# Reshaping a nanobody against a Wallemia mellicola inhibitor I9 domain

The target was an inhibitor I9 domain-containing protein from Wallemia mellicola, possibly just one domain of it. Its site spanned a sheet bearing I10, Y40, F72 and their neighbours, plus adjoining loops.

Target sequence: MNAEQHERYIVVFKDSASDAEIKNYAQEVESGGGKIVHHYNPDGIMKSFAGHIPQNVYTSLSAQSGQSPIDFIEKDKEMKIQ

Starting nanobody: QVQLQESGGGLVQAGGSLRLSCVASGRSSYVLLMVWFRQAPGKERKFVAAIILRRTKYAESVKGRFTISRDNAKNTVHLQMNSLKPEDTAVYYCHSEDLFIGEDYWGKGTQVTVSS

Predicted starting complex, target first:
């Protein structure tokens, strides 16, 4: 399956997350067959990345979020222009 | 291909309030990160507040006075500005970035003037 065929997600990190931790999670996504599209942290405002995340990786990350530097994970397609 | 339109600026006395709005329109429904910046004459553009999904952030200078919120049904982001000070005088810009195509969008800005 092409990495870009997986669902699109935004992963937002707690303010306490280090750059190294964020990179490790991005690597986990890619190792699982996903693709990181963009890292967001303009001027330190919002630590996050966007990517195509395979279902099994999403499940693993979601199970961790309360015990990890991840604040939350949200599916991108939930927004609609009216 | 998102278009951003700010409104709600104006002249207000110190201690007053204004509510800015930024309406997103266009083909993309992926306005994920919304940021307010402001720029005083002759100064660099500075961060004010940001919202992504359930998470908000504020510049220290506005914390406790400004509140950013999103109305997803109307694709609108608001900045409620209370206890305004003369130093809040600036053009306020709405900014967004589509994370998946890497394109950023800017509104034309709305003037806020706080008189002493």
């Amino acid at each position: 399956m092409n990495a870009e065929q997986h669902e699109r997600y935004i992963v937002v990190f707690k303010d306490s997350a280090s750059d190294a931790e964020i990179k490790n999670y991005a690597q986990e996504v890619e190792s699982g067959g996903g693709k990181i599209v963009h890292h967001y942290n303009p001027d330190g405002i919002m630590k996050s990345f966007a990517g195509h995340i395979p279902q099994n990786v999403y499940t693993s990350l979601s199970a961790q979020s309360g015990q990890s530097p991840i604040d939350f994970i949200e599916k991108d397609k939930e927004m609609k222009i009216q | 291909q998102v278009q951003l339109q700010e409104s709600g600026g104006g002249l207000v006395q110190a201690g007053g309030s204004l509510r800015l709005s930024c309406v997103a329109s266009g083909r993309s429904s992926y306005v994920l990160l919304m940021v307010w910046f402001r720029q005083a004459p002759g100064k660099e553009r500075k961060f004010v507040a940001a919202i992504i999904l359930r998470r908000t952030k504020y510049a220290e200078s506005v914390k406790g006075r400004f509140t950013i919120s999103r109305d997803n049904a109307k694709n609108t982001v608001h900045l409620q500005m209370n206890s305004l000070k003369p130093e809040d005088t600036a053009v306020y810009y709405c900014h967004s970035e589509d994370l998946f195509i890497g394109e950023d969008y800017w509104g034309k800005g709305t003037q806020v003037t706080v008189s002493s």

Numbering ran sequentially along each chain, without an antibody scheme. Every structure and effect on binding came from computation, not experiment. Each candidate was built on the reference, the best design so far, and compared with it. Replacements always refer to the binder.

## Y30F/L33D/R54K/D98Q

The predicted binding outlook for Y30F/L33D/R54K/D98Q was neutral. In CDR1, F30 added backbone hydrogen bonds to target D76 and K77, and D33 hydrogen-bonded to target Y40. K54 and Q98 contributed little contact. The added bonds brought no net gain, and the starting design remained the reference.

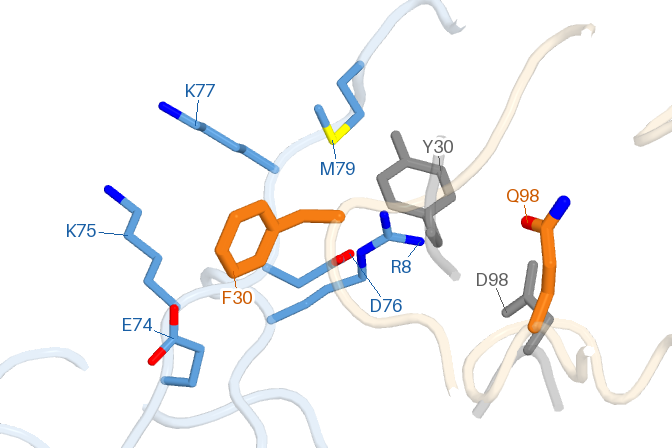
Y30F and D98Q near target R8, D76, K77 and M79, with old side chains gray, new ones orange and target residues blue. Dashes in these pictures mark polar contacts in a single prediction; a bond that most other predictions lack is treated as absent in the text.

## S28E/L33N

S28E/L33N changed the binder with no net effect on predicted binding. N33 exchanged packing against target Y40 for a hydrogen bond, E28 only grazed the target's end, and the pose shifted. Position 33 apparently tolerated polar side chains, but neither replacement was kept.

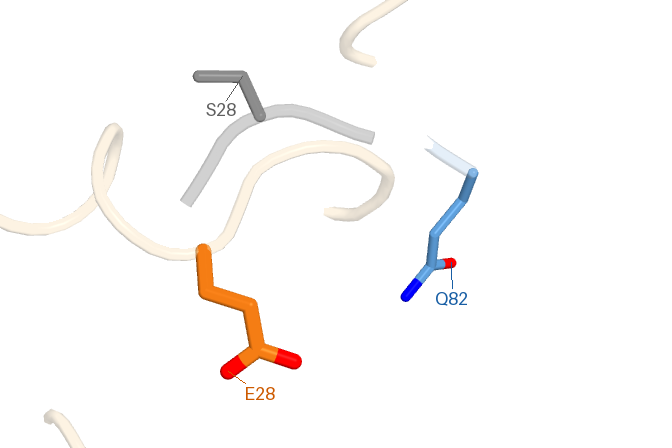
S28E near target Q82, with the old binder laid onto the new pose.

## L53R/K57Y

Benchmarked against the reference, L53R/K57Y ranked about equally for predicted binding. In CDR2, R53 gained a salt bridge to target E74 but lost packing on F72. Y57 still lay against target I45 and M46 but gave up the bridge to D15. These trades may have cancelled, and the reference stood.

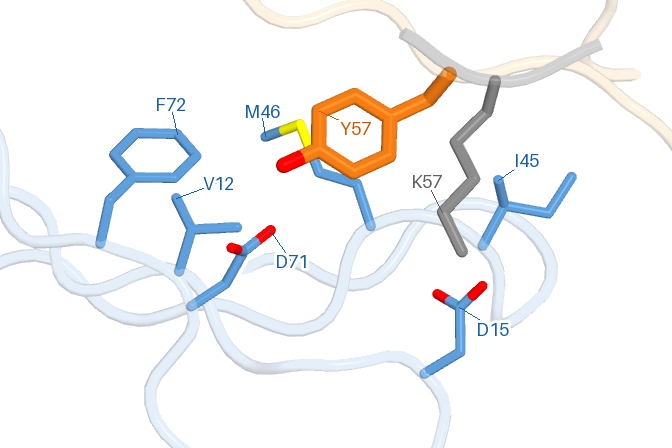
K57Y near target D15, I45 and M46.

## L32I/L33F/E97Y/L99V

In silico, the affinity of L32I/L33F/E97Y/L99V was on par with the reference. F33 reached target M46, whereas I32 lost target D76 and Y97 lost the hydrogen bond to target H38. In CDR3, V99 preserved leucine's packing on target I10, Y40 and A50. Nothing was carried forward.

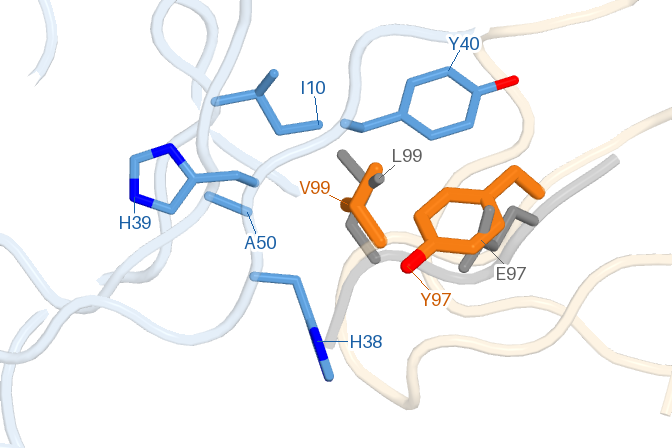
L99V and E97Y near target I10, H38, Y40 and A50.

## S29G/Y30P

S29G/Y30P kept predicted affinity at the reference's baseline. G29 had no stable contact, and P30 gave up the tyrosine's packing on target K77, suggesting that this CDR1 contact mattered little. The reference was unchanged.

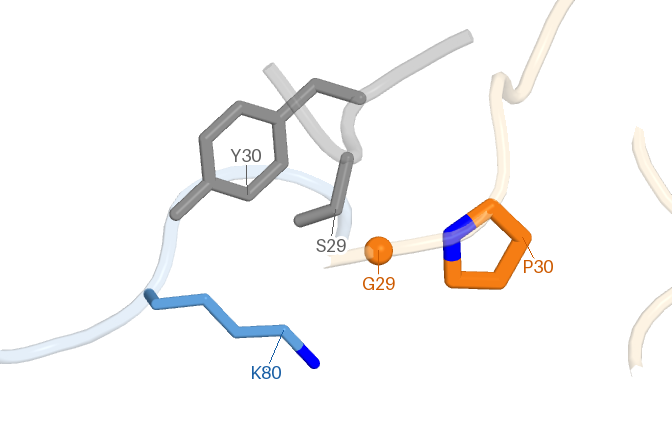
Y30P and S29G near target K80, with the old binder laid onto the new pose.

## L33V/I52L/R55K/D98N

With L33V/I52L/R55K/D98N included, the binder was expected to outbind the reference. L52 added target V12 to its contact with M46. K55 retained the arginine's packing on target F72 and bridge to D71, while adding V12, M46 and a bridge to D15. Lysine plausibly suited this spot by laying its carbon chain across a hydrophobic patch and its charge between acids.

V33 stayed on target Y40, and N98 had no stable contact. No replacement could be credited alone, and all were kept in the new reference.

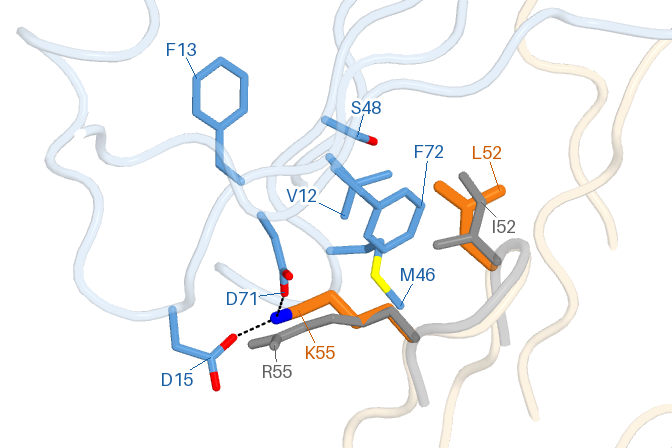
R55K and I52L near target V12, D15, M46, D71 and F72.

## Y30Q/A50V/L52V/R54I

The computed outlook for Y30Q/A50V/L52V/R54I was negative. In the reference, R54 now packed on target F72 and bridged to E74; I54 did neither. The pose shifted, and binder L53 lost target I10 and F72. Q30 had no stable contact. New packing by V50 and V52 apparently failed to compensate, and the candidate was dropped.

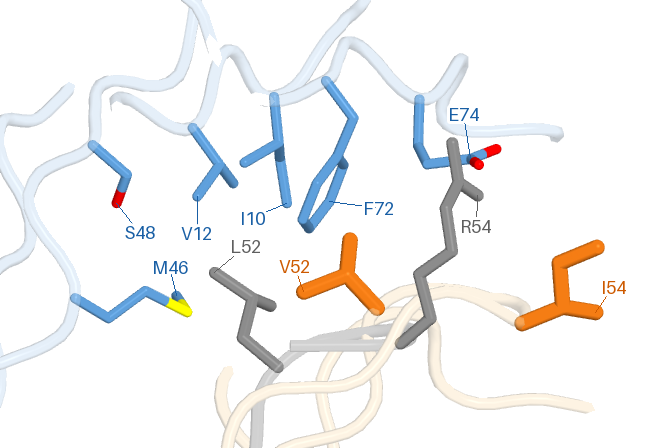
L52V and R54I near target I10, M46, F72 and E74.

## Y30D/V33N/K55T/L99N

Y30D/V33N/K55T/L99N severely impaired predicted binding and was discarded. No reliable pose emerged, so only the old contacts could guide interpretation. Threonine lacked the reach and charge of K55, while asparagine put a polar group where L99 had met target I10, H38 and Y40. These were the likelier culprits, since N33 and various residues at 30 had been tolerated earlier.

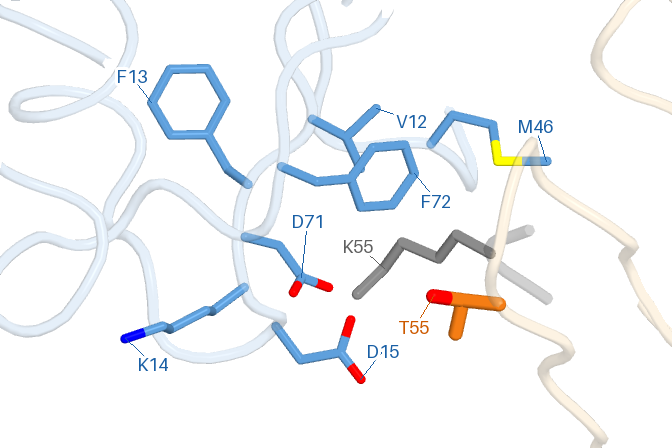
K55T near target V12, D15, M46, D71 and F72.

## V31T/L99M

Against the reference, V31T/L99M ranked higher for predicted binding. V31 had simply packed on target D76; T31 hydrogen-bonded to it and packed on I10. M99 retained target I10 and Y40, trading H38 for F49 and A50. Flexible methionine may have fitted the sheet better, though its effect was inseparable from threonine's. Both entered the reference.

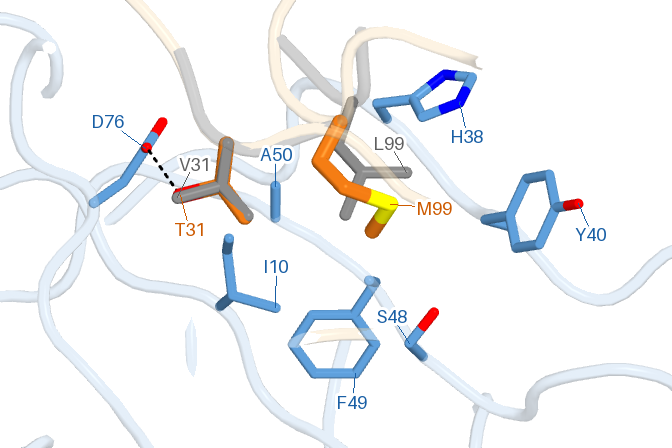
L99M and V31T near target I10, Y40, F49, A50 and D76.

## S29I/Y30R/I101T/D104Q

The modelled affinity of S29I/Y30R/I101T/D104Q improved over the reference. R30 exchanged packing on target R8 for a salt bridge to D76, while T31 lost its hydrogen bonds there. I29, T101 and Q104 made no stable contacts. Elsewhere, binder L52, M99 and F100 gained target I10, S48 and Y9 respectively, so broader sheet coverage may have helped. This became the reference.

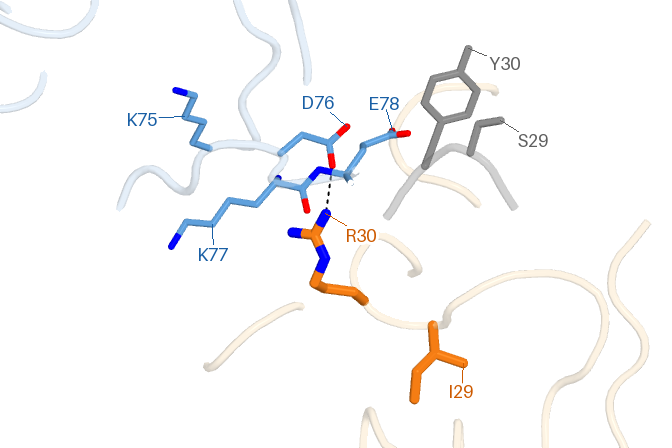
Y30R and S29I near target D76 and K77, with the old binder laid onto the new pose.

## L53D/K55A/E97L/M99K

With the reference as baseline, L53D/K55A/E97L/M99K lowered predicted affinity sharply. D53 and K99 lost the hydrophobic packing around target I10, A55 lost the bridges to target D15 and D71, and L97 lost the hydrogen bond to target H38. In the shifted pose, D53 paired with target K77 and K99 with E74, but these new salt bridges seemed poor substitutes. The candidate was rejected.

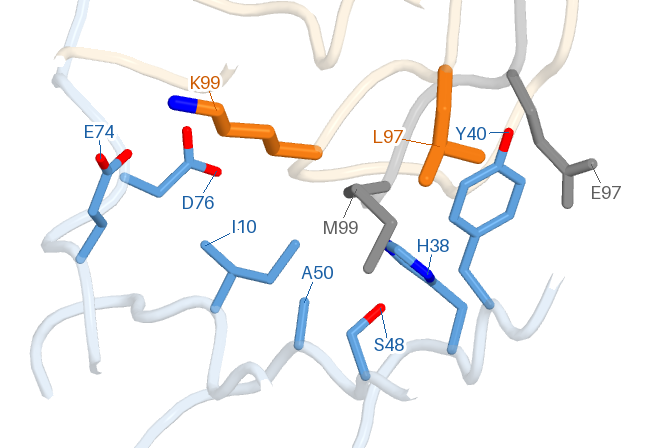
M99K and E97L near target I10, H38, Y40 and E74.

## N98R/F100W

Carrying N98R/F100W, the binder was predicted to underperform the reference. R98, like the asparagine, only brushed target H38. W100 hydrogen-bonded to target D76 and touched G51, but lost the phenylalanine's packing on Y9 and I10. Binder L52 also left I10. The larger ring may have fitted less well, and neither replacement was kept.

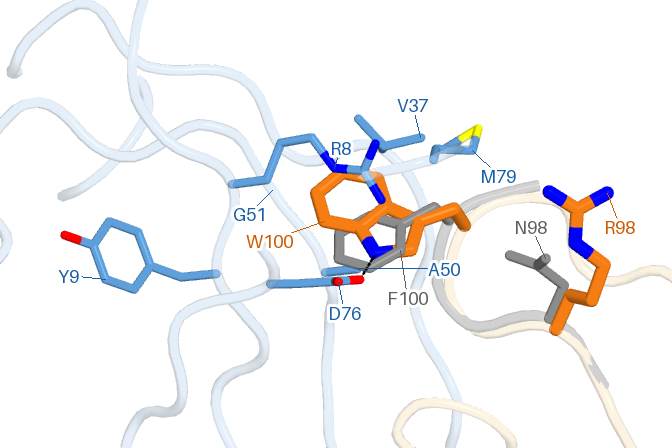
F100W and N98R near target R8, Y9, V37, A50 and D76.

## R54Y/K57G

The predicted outlook for R54Y/K57G was negative. Y54 packed on target F72 and E74 but could not form a salt bridge. G57 surrendered the bridge to target D15 and hydrogen bonds to the G44 and I45 backbone. Tyrosine had been tolerated at 57, so losing the whole side chain may have mattered beyond charge. The reference stood.

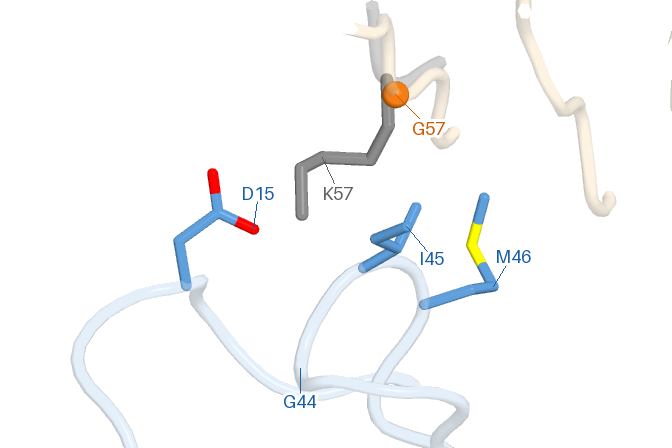
K57G near target D15, G44, I45 and M46.

## R30G/R54L

R30G/R54L impaired computed binding and was set aside. G30 lost the salt bridge to target D76, and neighbouring T31 left target I10. L54 retained target F72 but lost the bridge to E74. Every uncharged residue tried at 54 had accompanied a decline, hinting that its charge helped, although none was tested alone.

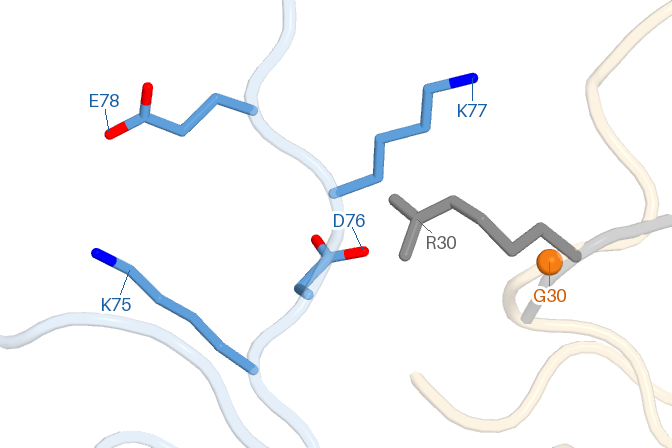
R30G near target D76 and K77.

## R30I/L32N

Compared with the reference, R30I/L32N ranked higher for predicted binding. I30 abandoned the bridge to target D76, which was evidently dispensable, and neither new residue made stable contact. Binder V33 gained target M46 and M99 gained H38, while F100 lost V37. The contacts did not clearly explain the gain. Both replacements joined the reference.

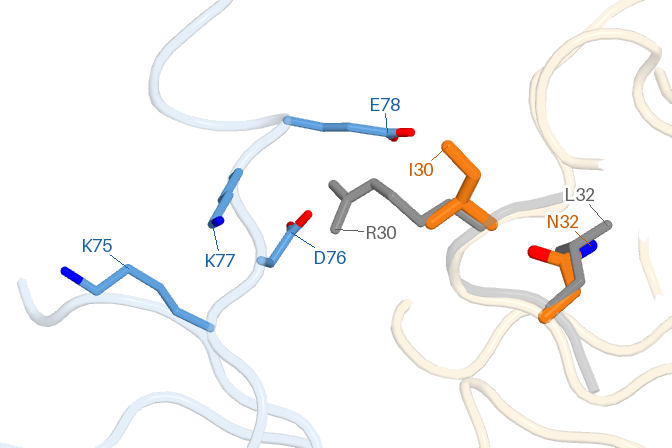
R30I and L32N near target D76 and K77.

## S28K/I30N/L53W/G102L

In silico, the affinity of S28K/I30N/L53W/G102L fell far below the reference. W53 retained target F72 and E74 but lost I10, and binder V33 lost target M46. K28 gained target M79 and I81, L102 packed on target H38, and N30 made no stable contact. Tryptophan may have been too bulky, but the contacts hardly accounted for so large a drop. The candidate was dropped.

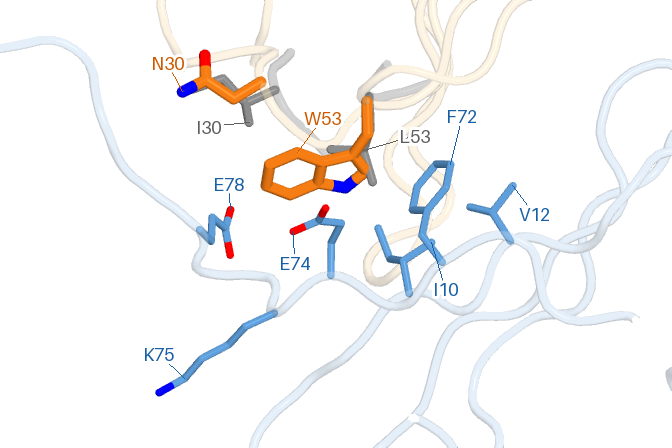
L53W and I30N near target I10, F72 and E74.

## The resulting design

The best design carried S29I/Y30I/V31T/L32N/L33V/I52L/R55K/D98N/L99M/I101T/D104Q. Its predicted binding was far better than the starting nanobody's, with a confidently modelled interface.

Final sequence: QVQLQESGGGLVQAGGSLRLSCVASGRSIITNVMVWFRQAPGKERKFVAAILLRKTKYAESVKGRFTISRDNAKNTVHLQMNSLKPEDTAVYYCHSENMFTGEQYWGKGTQVTVSS

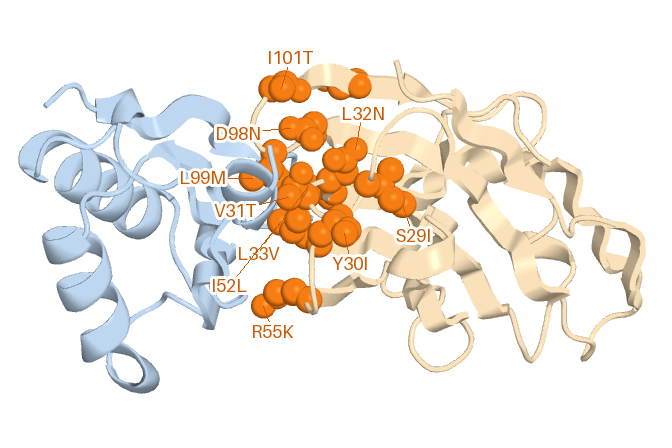
The final complex, with the target pale blue, the binder pale orange and side chains differing from the start as orange spheres.

## What this target wanted from a binder

The predictions favored hydrophobic coverage of the sheet around target I10, where binder T31, L52, L53, M99 and F100 converged. Leucines suited 52 and 53, extending toward target V12, M46 and F72. Methionine at 99 spanned target Y40 and A50, and phenylalanine at 100 reached R8 and Y9. Binder V33 and F47 covered target Y40, M46 and I45, while E97 hydrogen-bonded to H38.

Along the acidic edge, they favored long, positive side chains: K55 for target D15 and D71, R54 for E74, and K57 for D15. Binder positions 29, 30 and 32 needed no direct contact.

Because replacements came in groups, the cautions remained inferences. The predictions argued against short residues at 55, glycine at 57, uncharged residues at 54, strongly polar or charged ones at 99, and aspartate at 53. Tryptophan at 53 or 100 also fared poorly, and extra polar bonds did not appear to repay lost packing on the sheet.